Side-chain changes in a nanobody directed at a primase/polymerase domain

The target was a DNA primase/polymerase bifunctional N-terminal domain-containing protein, possibly represented here by a single domain. Its binding site comprised two helical stretches, with neighbouring loops and a short segment of strand. All structures and binding effects described here were predicted by computation, and none was measured.

Target sequence: MDTQIGEVNLDWIPLSGIRLGKAGVQFDAVRIDGDAGRCVADLMEELTGGDPGPIVADALGRRPVYFLVPPRSTSHRPWPRVARPFNSGGGRVSYVPVPALSGRTWPLSWRFPPSEADRFVHTPLLNSVAWQLR

Starting nanobody sequence: QWQLVESGGGLVQAGGSLRLSCTASGFTSSIIVTGWYRQTAGNEREWVAFITYKGITIYADSVKGRFTISRDNAKNTVYLQMNSLKPEDTAVYYCAARVRTNPGRKDNYLYWGQGTPVTVSS

Co-folded model of the target and the binder:
Amino acid sequence: MDTQIGEVNLDWIPLSGIRLGKAGVQFDAVRIDGDAGRCVADLMEELTGGDPGPIVADALGRRPVYFLVPPRSTSHRPWPRVARPFNSGGGRVSYVPVPALSGRTWPLSWRFPPSEADRFVHTPLLNSVAWQLR
Amino acid sequence: QWQLVESGGGLVQAGGSLRLSCTASGFTSSIIVTGWYRQTAGNEREWVAFITYKGITIYADSVKGRFTISRDNAKNTVYLQMNSLKPEDTAVYYCAARVRTNPGRKDNYLYWGQGTPVTVSS
Repeated sequence: MDTQIGEVNLDWIPLSGIRLGKAGVQFDAVRIDGDAGRCVADLMEELTGGDPGPIVADALGRRPVYFLVPPRSTSHRPWPRVARPFNSGGGRVSYVPVPALSGRTWPLSWRFPPSEADRFVHTPLLNSVAWQLR
Repeated sequence: QWQLVESGGGLVQAGGSLRLSCTASGFTSSIIVTGWYRQTAGNEREWVAFITYKGITIYADSVKGRFTISRDNAKNTVYLQMNSLKPEDTAVYYCAARVRTNPGRKDNYLYWGQGTPVTVSS
């Protein structure tokens, strides 16, 4: 049953493999590459007691980390240079790779999957952490 | 038995200052994050500021530049220095602490103080 994992039913998460999800509709995202993204994720975990909301990591390339946040929550606040918002604003559509919750998804994995209590990363907290750690 | 004891709240004129204190005792696990939340009538608690065991400080946008969180390890006390206070800062302020848990566990141990009311008059 697709509703059992984290007790969350999110239709933008694929059943298998990896899907490009359009930002700005069902979610926004913030991308932070490499070790910086992982340090932000670590602090978000500490500050939230292990439930920071959905975070995707990519093991290849620039090793981006994607923090999945509520739709339209990234547009009206400044982000540090290392943090790239994905919201399809400004007339340019943007896409975020989203892995399935199980099965073969490498090089992508969920560092933290969404849950019923934490369907999204808390955007104001993420923004403050990104500015502190930039 | 663990305790988080807040003090320093009260009534202050807009533009004034207050310093809140939160003293921790009786914790059997190391505290990794200490911070402040606040709550106004009819609303959920909102975070204000955190300090981690490594000394990293994080502030909500509404208080950046006006509030400073700090720690005195000798006294097991975390302070919130609140300057340039505004009427919208009126709330009950709660100290909160998270403790270290086993690696890989998702048990959330967030402990709360009793709250200390702050009123900022215009």

Numbering is sequential along each chain and follows no antibody scheme. Residues belong to the 122-residue binder unless assigned to the target. Each variant was made from, and compared with, the best design up to that point, termed the parent.

There was reason to expect that p.Lys54Arg weakened binding. Lys54, in CDR2, had no persistent target contact, and the variant could not be placed reliably on the target, so the contacts did not explain the loss.

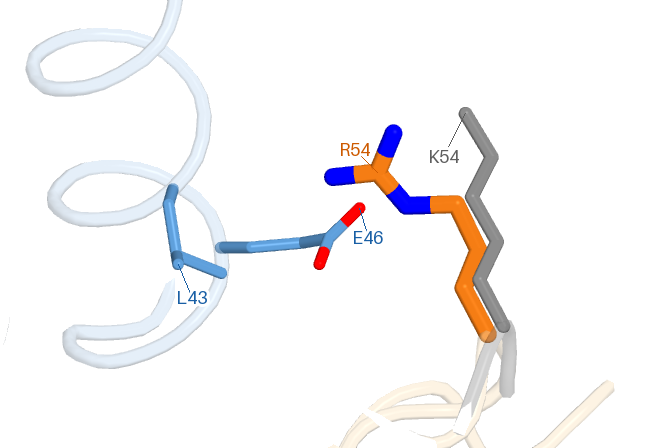
The p.Lys54Arg change, with the old side chain in gray, the new one in orange and target Leu43 and Glu46 in blue. In every panel, a dashed line is a polar contact in that particular model; the text follows the consensus of the predictions, so the two can differ.

In the p.Ile58Val variant, the binder's predicted hold was far weaker. Ile58, in CDR2, had rested against target Leu43, Ser128, Val129 and Gln132, spanning both helices. The variant had no dependable binding orientation. Valine is one carbon smaller and may have left this largely nonpolar patch underfilled.

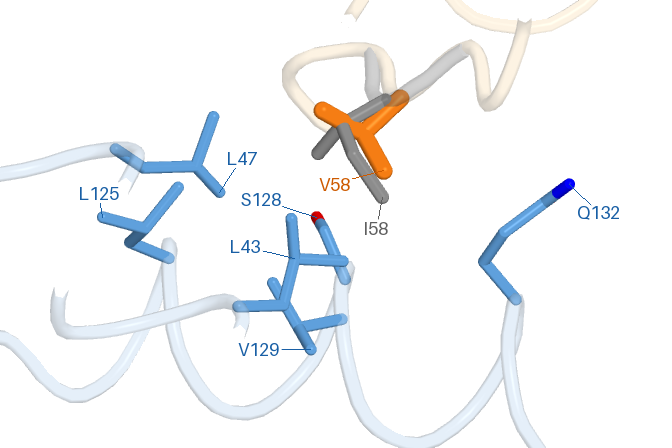
The p.Ile58Val change on the parent's pose, with target Leu43, Ser128, Val129 and Gln132.

With p.Lys106Arg, the binder was expected to bind much as before. Lys106, in CDR3, had only grazed target Gly49 and Gly50, whereas arginine lay against target Gly50 and formed a salt bridge with target Glu45. The cost of removing water from the charges may have offset their pairing, and the change was not kept.

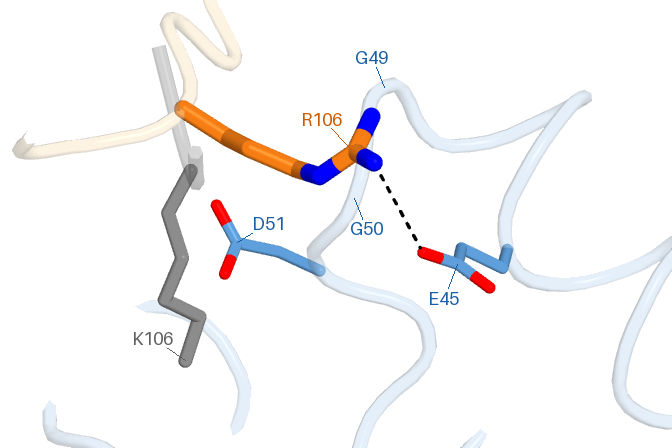
The p.Lys106Arg change, with target Glu45, Gly49, Gly50 and Asp51.

Modelled binding by the variant combining p.Arg98Tyr and p.Lys106Ser trailed far behind that of the parent. Arg98, in CDR3, had lain along target Leu47, Thr48 and Gly49 and hydrogen-bonded to the backbone of that leucine. No reliable complex emerged. Arginine suits the exposed carbonyls at a helix end, making its removal a plausible cause, although the two changes were not separated.

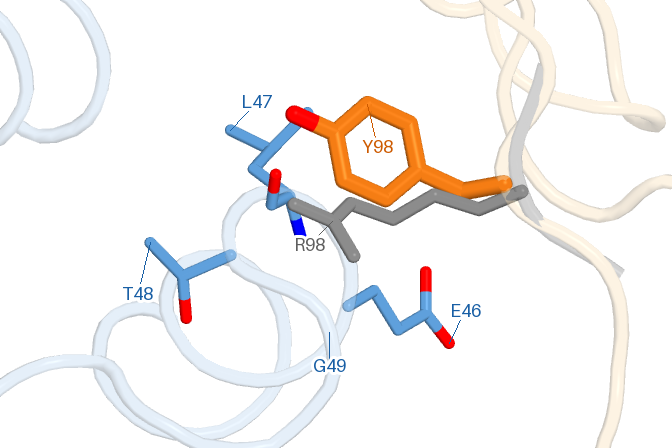
The p.Arg98Tyr change on the parent's pose, with target Glu46, Leu47, Thr48 and Gly49.

Against the target, the p.Ser30Asn variant was predicted to perform better than the parent. Neither side chain at this CDR1 position made a lasting target contact, so any explanation, such as an altered loop shape, remained conjectural. This variant became the parent.

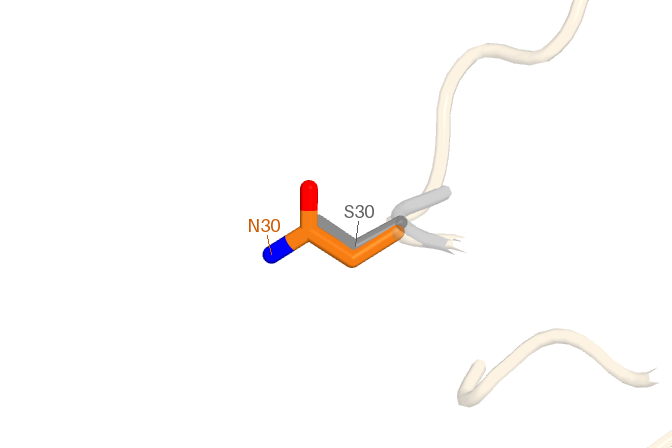
The p.Ser30Asn change, with no target residue near enough to be drawn.

Together, p.Val33Leu and p.Arg98Ser were computed to be highly unfavorable for binding. Val33, in CDR1, had touched target Glu46 and Leu47, while Arg98 had hydrogen-bonded to the backbone of target Leu47 and Thr48. The variant's position was uncertain. Serine was probably too short to preserve those bonds, though the leucine may also have fitted poorly.

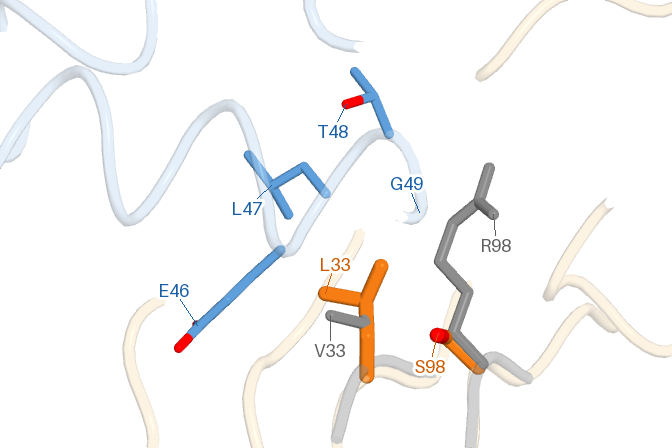
The p.Val33Leu and p.Arg98Ser changes on the parent's pose, with target Glu46, Leu47, Thr48 and Gly49.

There was reason to expect that p.Lys54Arg, now in the Asn30 parent, made binding far weaker. Again the lysine had no stable contact to lose and the variant could not be positioned with confidence, leaving the cause unclear.

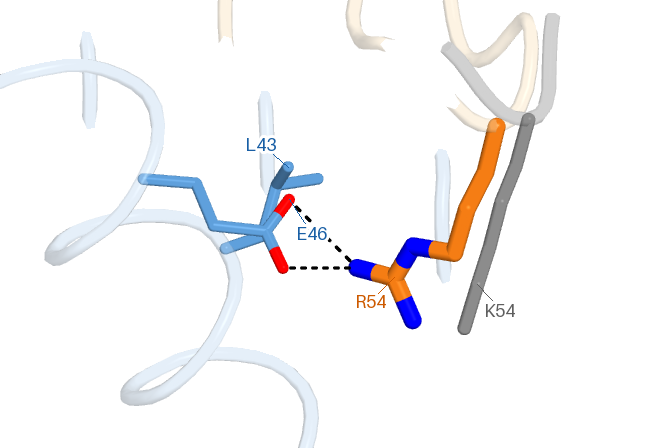
The p.Lys54Arg change, with target Leu43 and Glu46.

In the variant pairing p.Tyr53Ser with p.Lys54Arg, the predicted hold was essentially unchanged. Tyr53 had brushed target Glu46, and neither new residue engaged the target consistently. Since Arg54 alone had fared badly, its effect appeared to depend on its surroundings. The parent was retained.

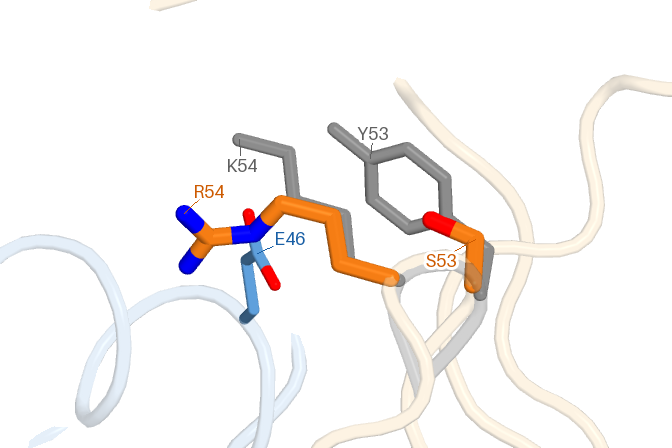
The p.Tyr53Ser and p.Lys54Arg changes, with target Glu46.

With p.Ile58Val in the Asn30 parent, the binder was expected to bind far less avidly. Ile58 had been seated against target Ser128, Val129 and Gln132, and shortening it again left no trustworthy complex. The repetition suggested that this patch needed the full reach of isoleucine.

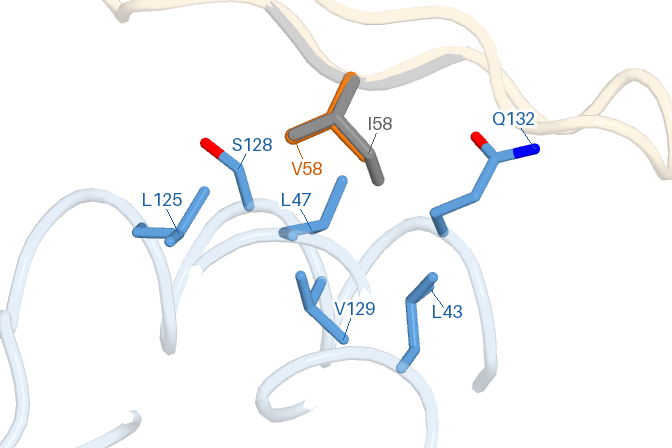
The p.Ile58Val change on the parent's pose, with target Ser128, Val129 and Gln132.

Computed binding by the variant carrying p.Lys54Arg and p.Asn102Gly far surpassed that of the parent. Arg54 made glancing contact with target Glu46, where lysine had made no steady contact, and position 102 in CDR3 had no lasting partner before or after. Because Arg54 alone had harmed this same parent, the gain implicated Gly102, by itself or together with the arginine. Glycine may have permitted a more suitable loop conformation. Both changes were carried forward.

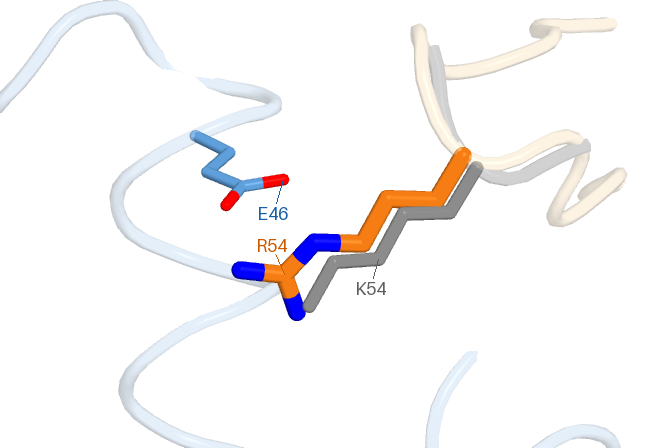
The p.Lys54Arg change, with target Glu46.

The variant with p.Ile58Ser and p.Asn108His was predicted to perform far worse than the parent. Ile58 had covered target Ser128, Val129 and Gln132, and Asn108, in CDR3, had abutted target Gly49. No convincing arrangement remained. A penalty for small, polar serine would agree with the valine results, but histidine could also have crowded the target loop.

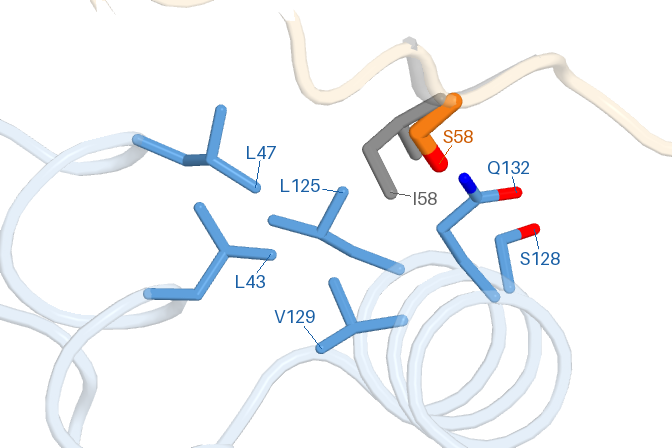
The p.Ile58Ser change on the parent's pose, with target Ser128, Val129 and Gln132.

The CDR2 changes p.Phe50Trp and p.Ile56Phe were jointly modelled as very unfavorable for binding. Phe50 had contacted target Leu47 and Leu125, whereas tryptophan kept only the former. Phe56 added target Leu43 and Leu133 to the isoleucine's contact with target Gln132. Nearby, Thr57 gained a backbone hydrogen bond to target Gln132, and Ile58 reached target Leu47. These added contacts did not account for the outcome, although the larger rings may have strained the fit.

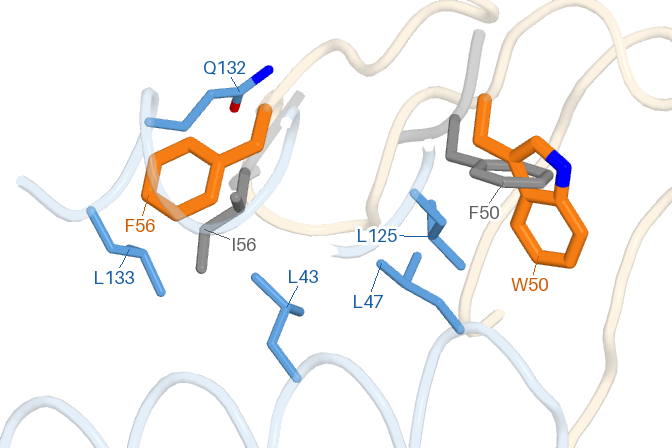
The p.Phe50Trp and p.Ile56Phe changes, with target Leu43, Leu47, Leu125, Gln132 and Leu133.

There was reason to expect that p.Val33Trp with p.Pro103Gly strengthened binding. Trp33 preserved the valine's contact with target Leu47 and added hydrogen bonding to the backbone of target Glu46 and Leu47, as an indole offers both a nonpolar face and an NH donor. Position 103, in CDR3, had no steady partner in either form. Elsewhere, Arg105 settled against target Glu45 in a salt bridge, while Phe50 lost touch with target Leu125. The indole, a more flexible CDR3 or both could have been responsible, and the pair was carried forward.

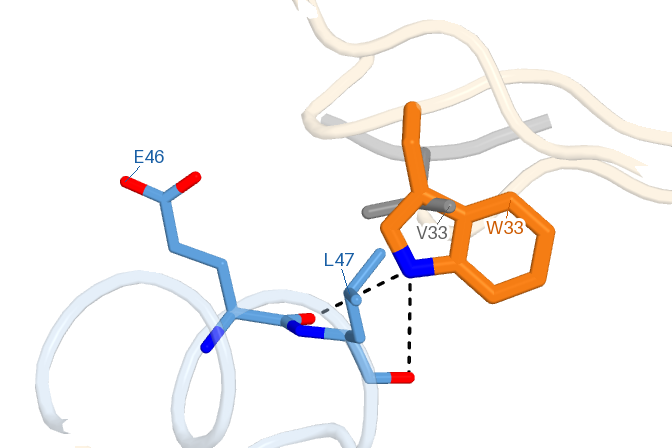
The p.Val33Trp change, with target Glu46 and Leu47.

In the variant bearing p.Arg98His and p.Lys106Thr, the computed hold was much weaker. In the parent, Arg98 lay against target Gly49, and Lys106 now formed a salt bridge with target Asp51. The variant had no well-defined placement. Its shorter, largely uncharged side chains probably served this acidic loop poorly, but their individual effects were unresolved.

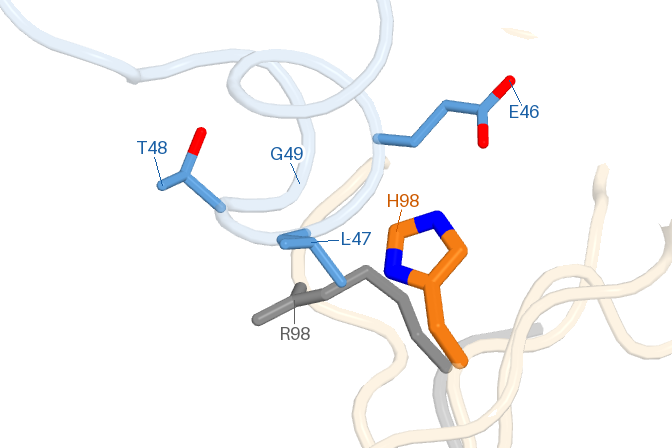
The p.Arg98His change on the parent's pose, with target Glu46, Leu47, Thr48 and Gly49.

With p.Ile32His and p.Arg105Tyr, the binder was expected to bind much less avidly. Ile32, in CDR1, had leaned on target Glu46. Arg105 had contacted target Phe112 and paired with target Glu45, despite the nearby positive charge of target Arg111. No credible complex was obtained. Tyrosine could not have supplied the salt bridge, though the loss of isoleucine may also have mattered.

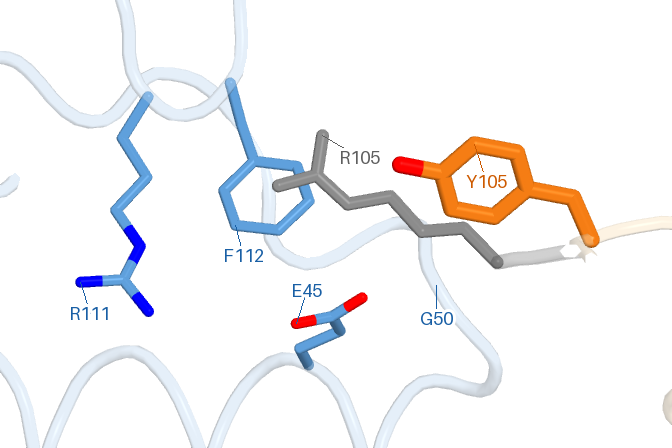
The p.Arg105Tyr change on the parent's pose, with target Glu45, Gly50, Arg111 and Phe112.

Predicted binding by the p.Thr52Lys variant fell far short of that of the parent. Thr52, in CDR2, had only skimmed target Leu43, Glu46 and Leu47, and the variant could not be oriented reliably. A long, charged side chain probably found too little room beside the two leucines, even with a glutamate nearby.

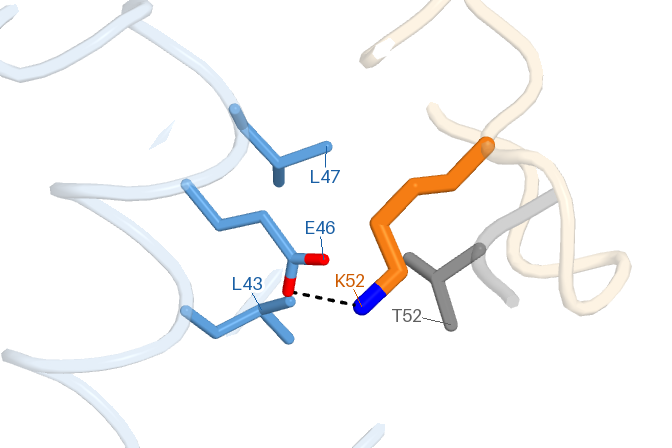
The p.Thr52Lys change, with target Leu43, Glu46 and Leu47.

The p.Tyr53Asp change was computed to be roughly neutral for binding. It replaced the tyrosine's light contact with target Glu46 by a negative charge close to that glutamate, while Phe50 regained target Leu125. The repulsion may have been weak or offset by the restored packing. The change was not kept.

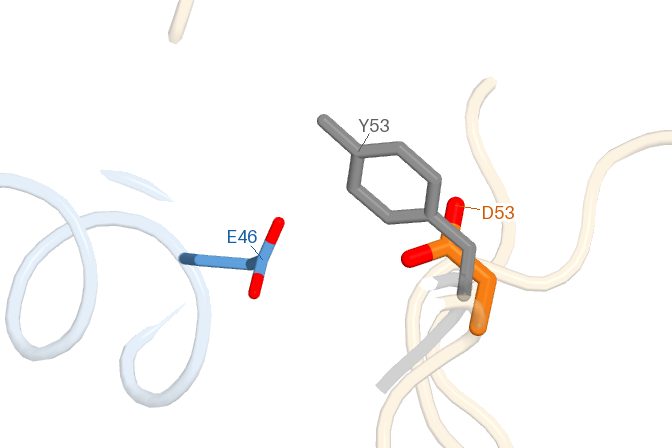
The p.Tyr53Asp change, with target Glu46.

The best design of the series thus carried p.Ser30Asn, p.Val33Trp, p.Lys54Arg, p.Asn102Gly and p.Pro103Gly. It ranked far above the starting nanobody in predicted binding, and its interface was modelled with confidence.

Final sequence: QWQLVESGGGLVQAGGSLRLSCTASGFTSNIIWTGWYRQTAGNEREWVAFITYRGITIYADSVKGRFTISRDNAKNTVYLQMNSLKPEDTAVYYCAARVRTGGGRKDNYLYWGQGTPVTVSS

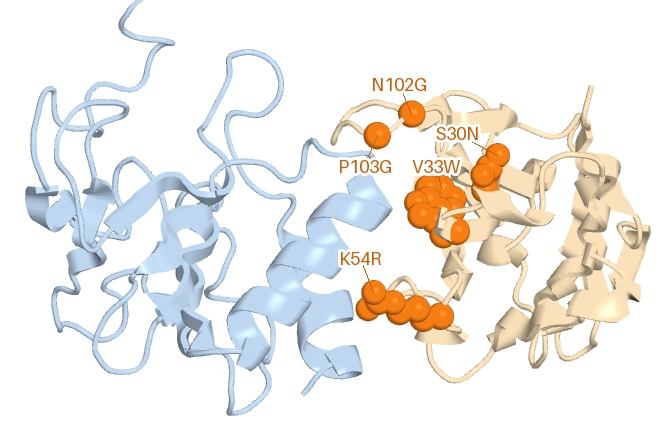
The final complex, with the target in pale blue, the binder in pale orange and the side chains that differ from the start as orange spheres.

Overall, the predictions favored a closely fitted nonpolar centre, with Ile58 against target Leu43, Val129 and Gln132, and with Phe50 and the hydrogen-bonding Trp33 on target Leu47. Ile32 adjoined target Glu46. Three positions that were never varied supported this centre: framework Trp47 lay on target Leu125 and Ser128, Tyr59 made a backbone hydrogen bond to target Ser128, and framework Asp61 paired with target Arg77. In CDR3, the preferred design had long, basic side chains, with Arg98 at target Gly49 and with Arg105 and Lys106 bridging to target Glu45 and Asp51, respectively. Asn108 hydrogen-bonded to the backbone of target Gly49. Away from direct contact, the predictions favored Asn30 and, in the combinations tested, glycines at 102 and 103, while position 53 appeared tolerant.

The predictions argued against a smaller residue at 58, lysine at 52, larger aromatic residues at 50 and 56 together, and Arg54 introduced alone. They also disfavored every variant that replaced Arg98 or Arg105, although each of those carried a second change.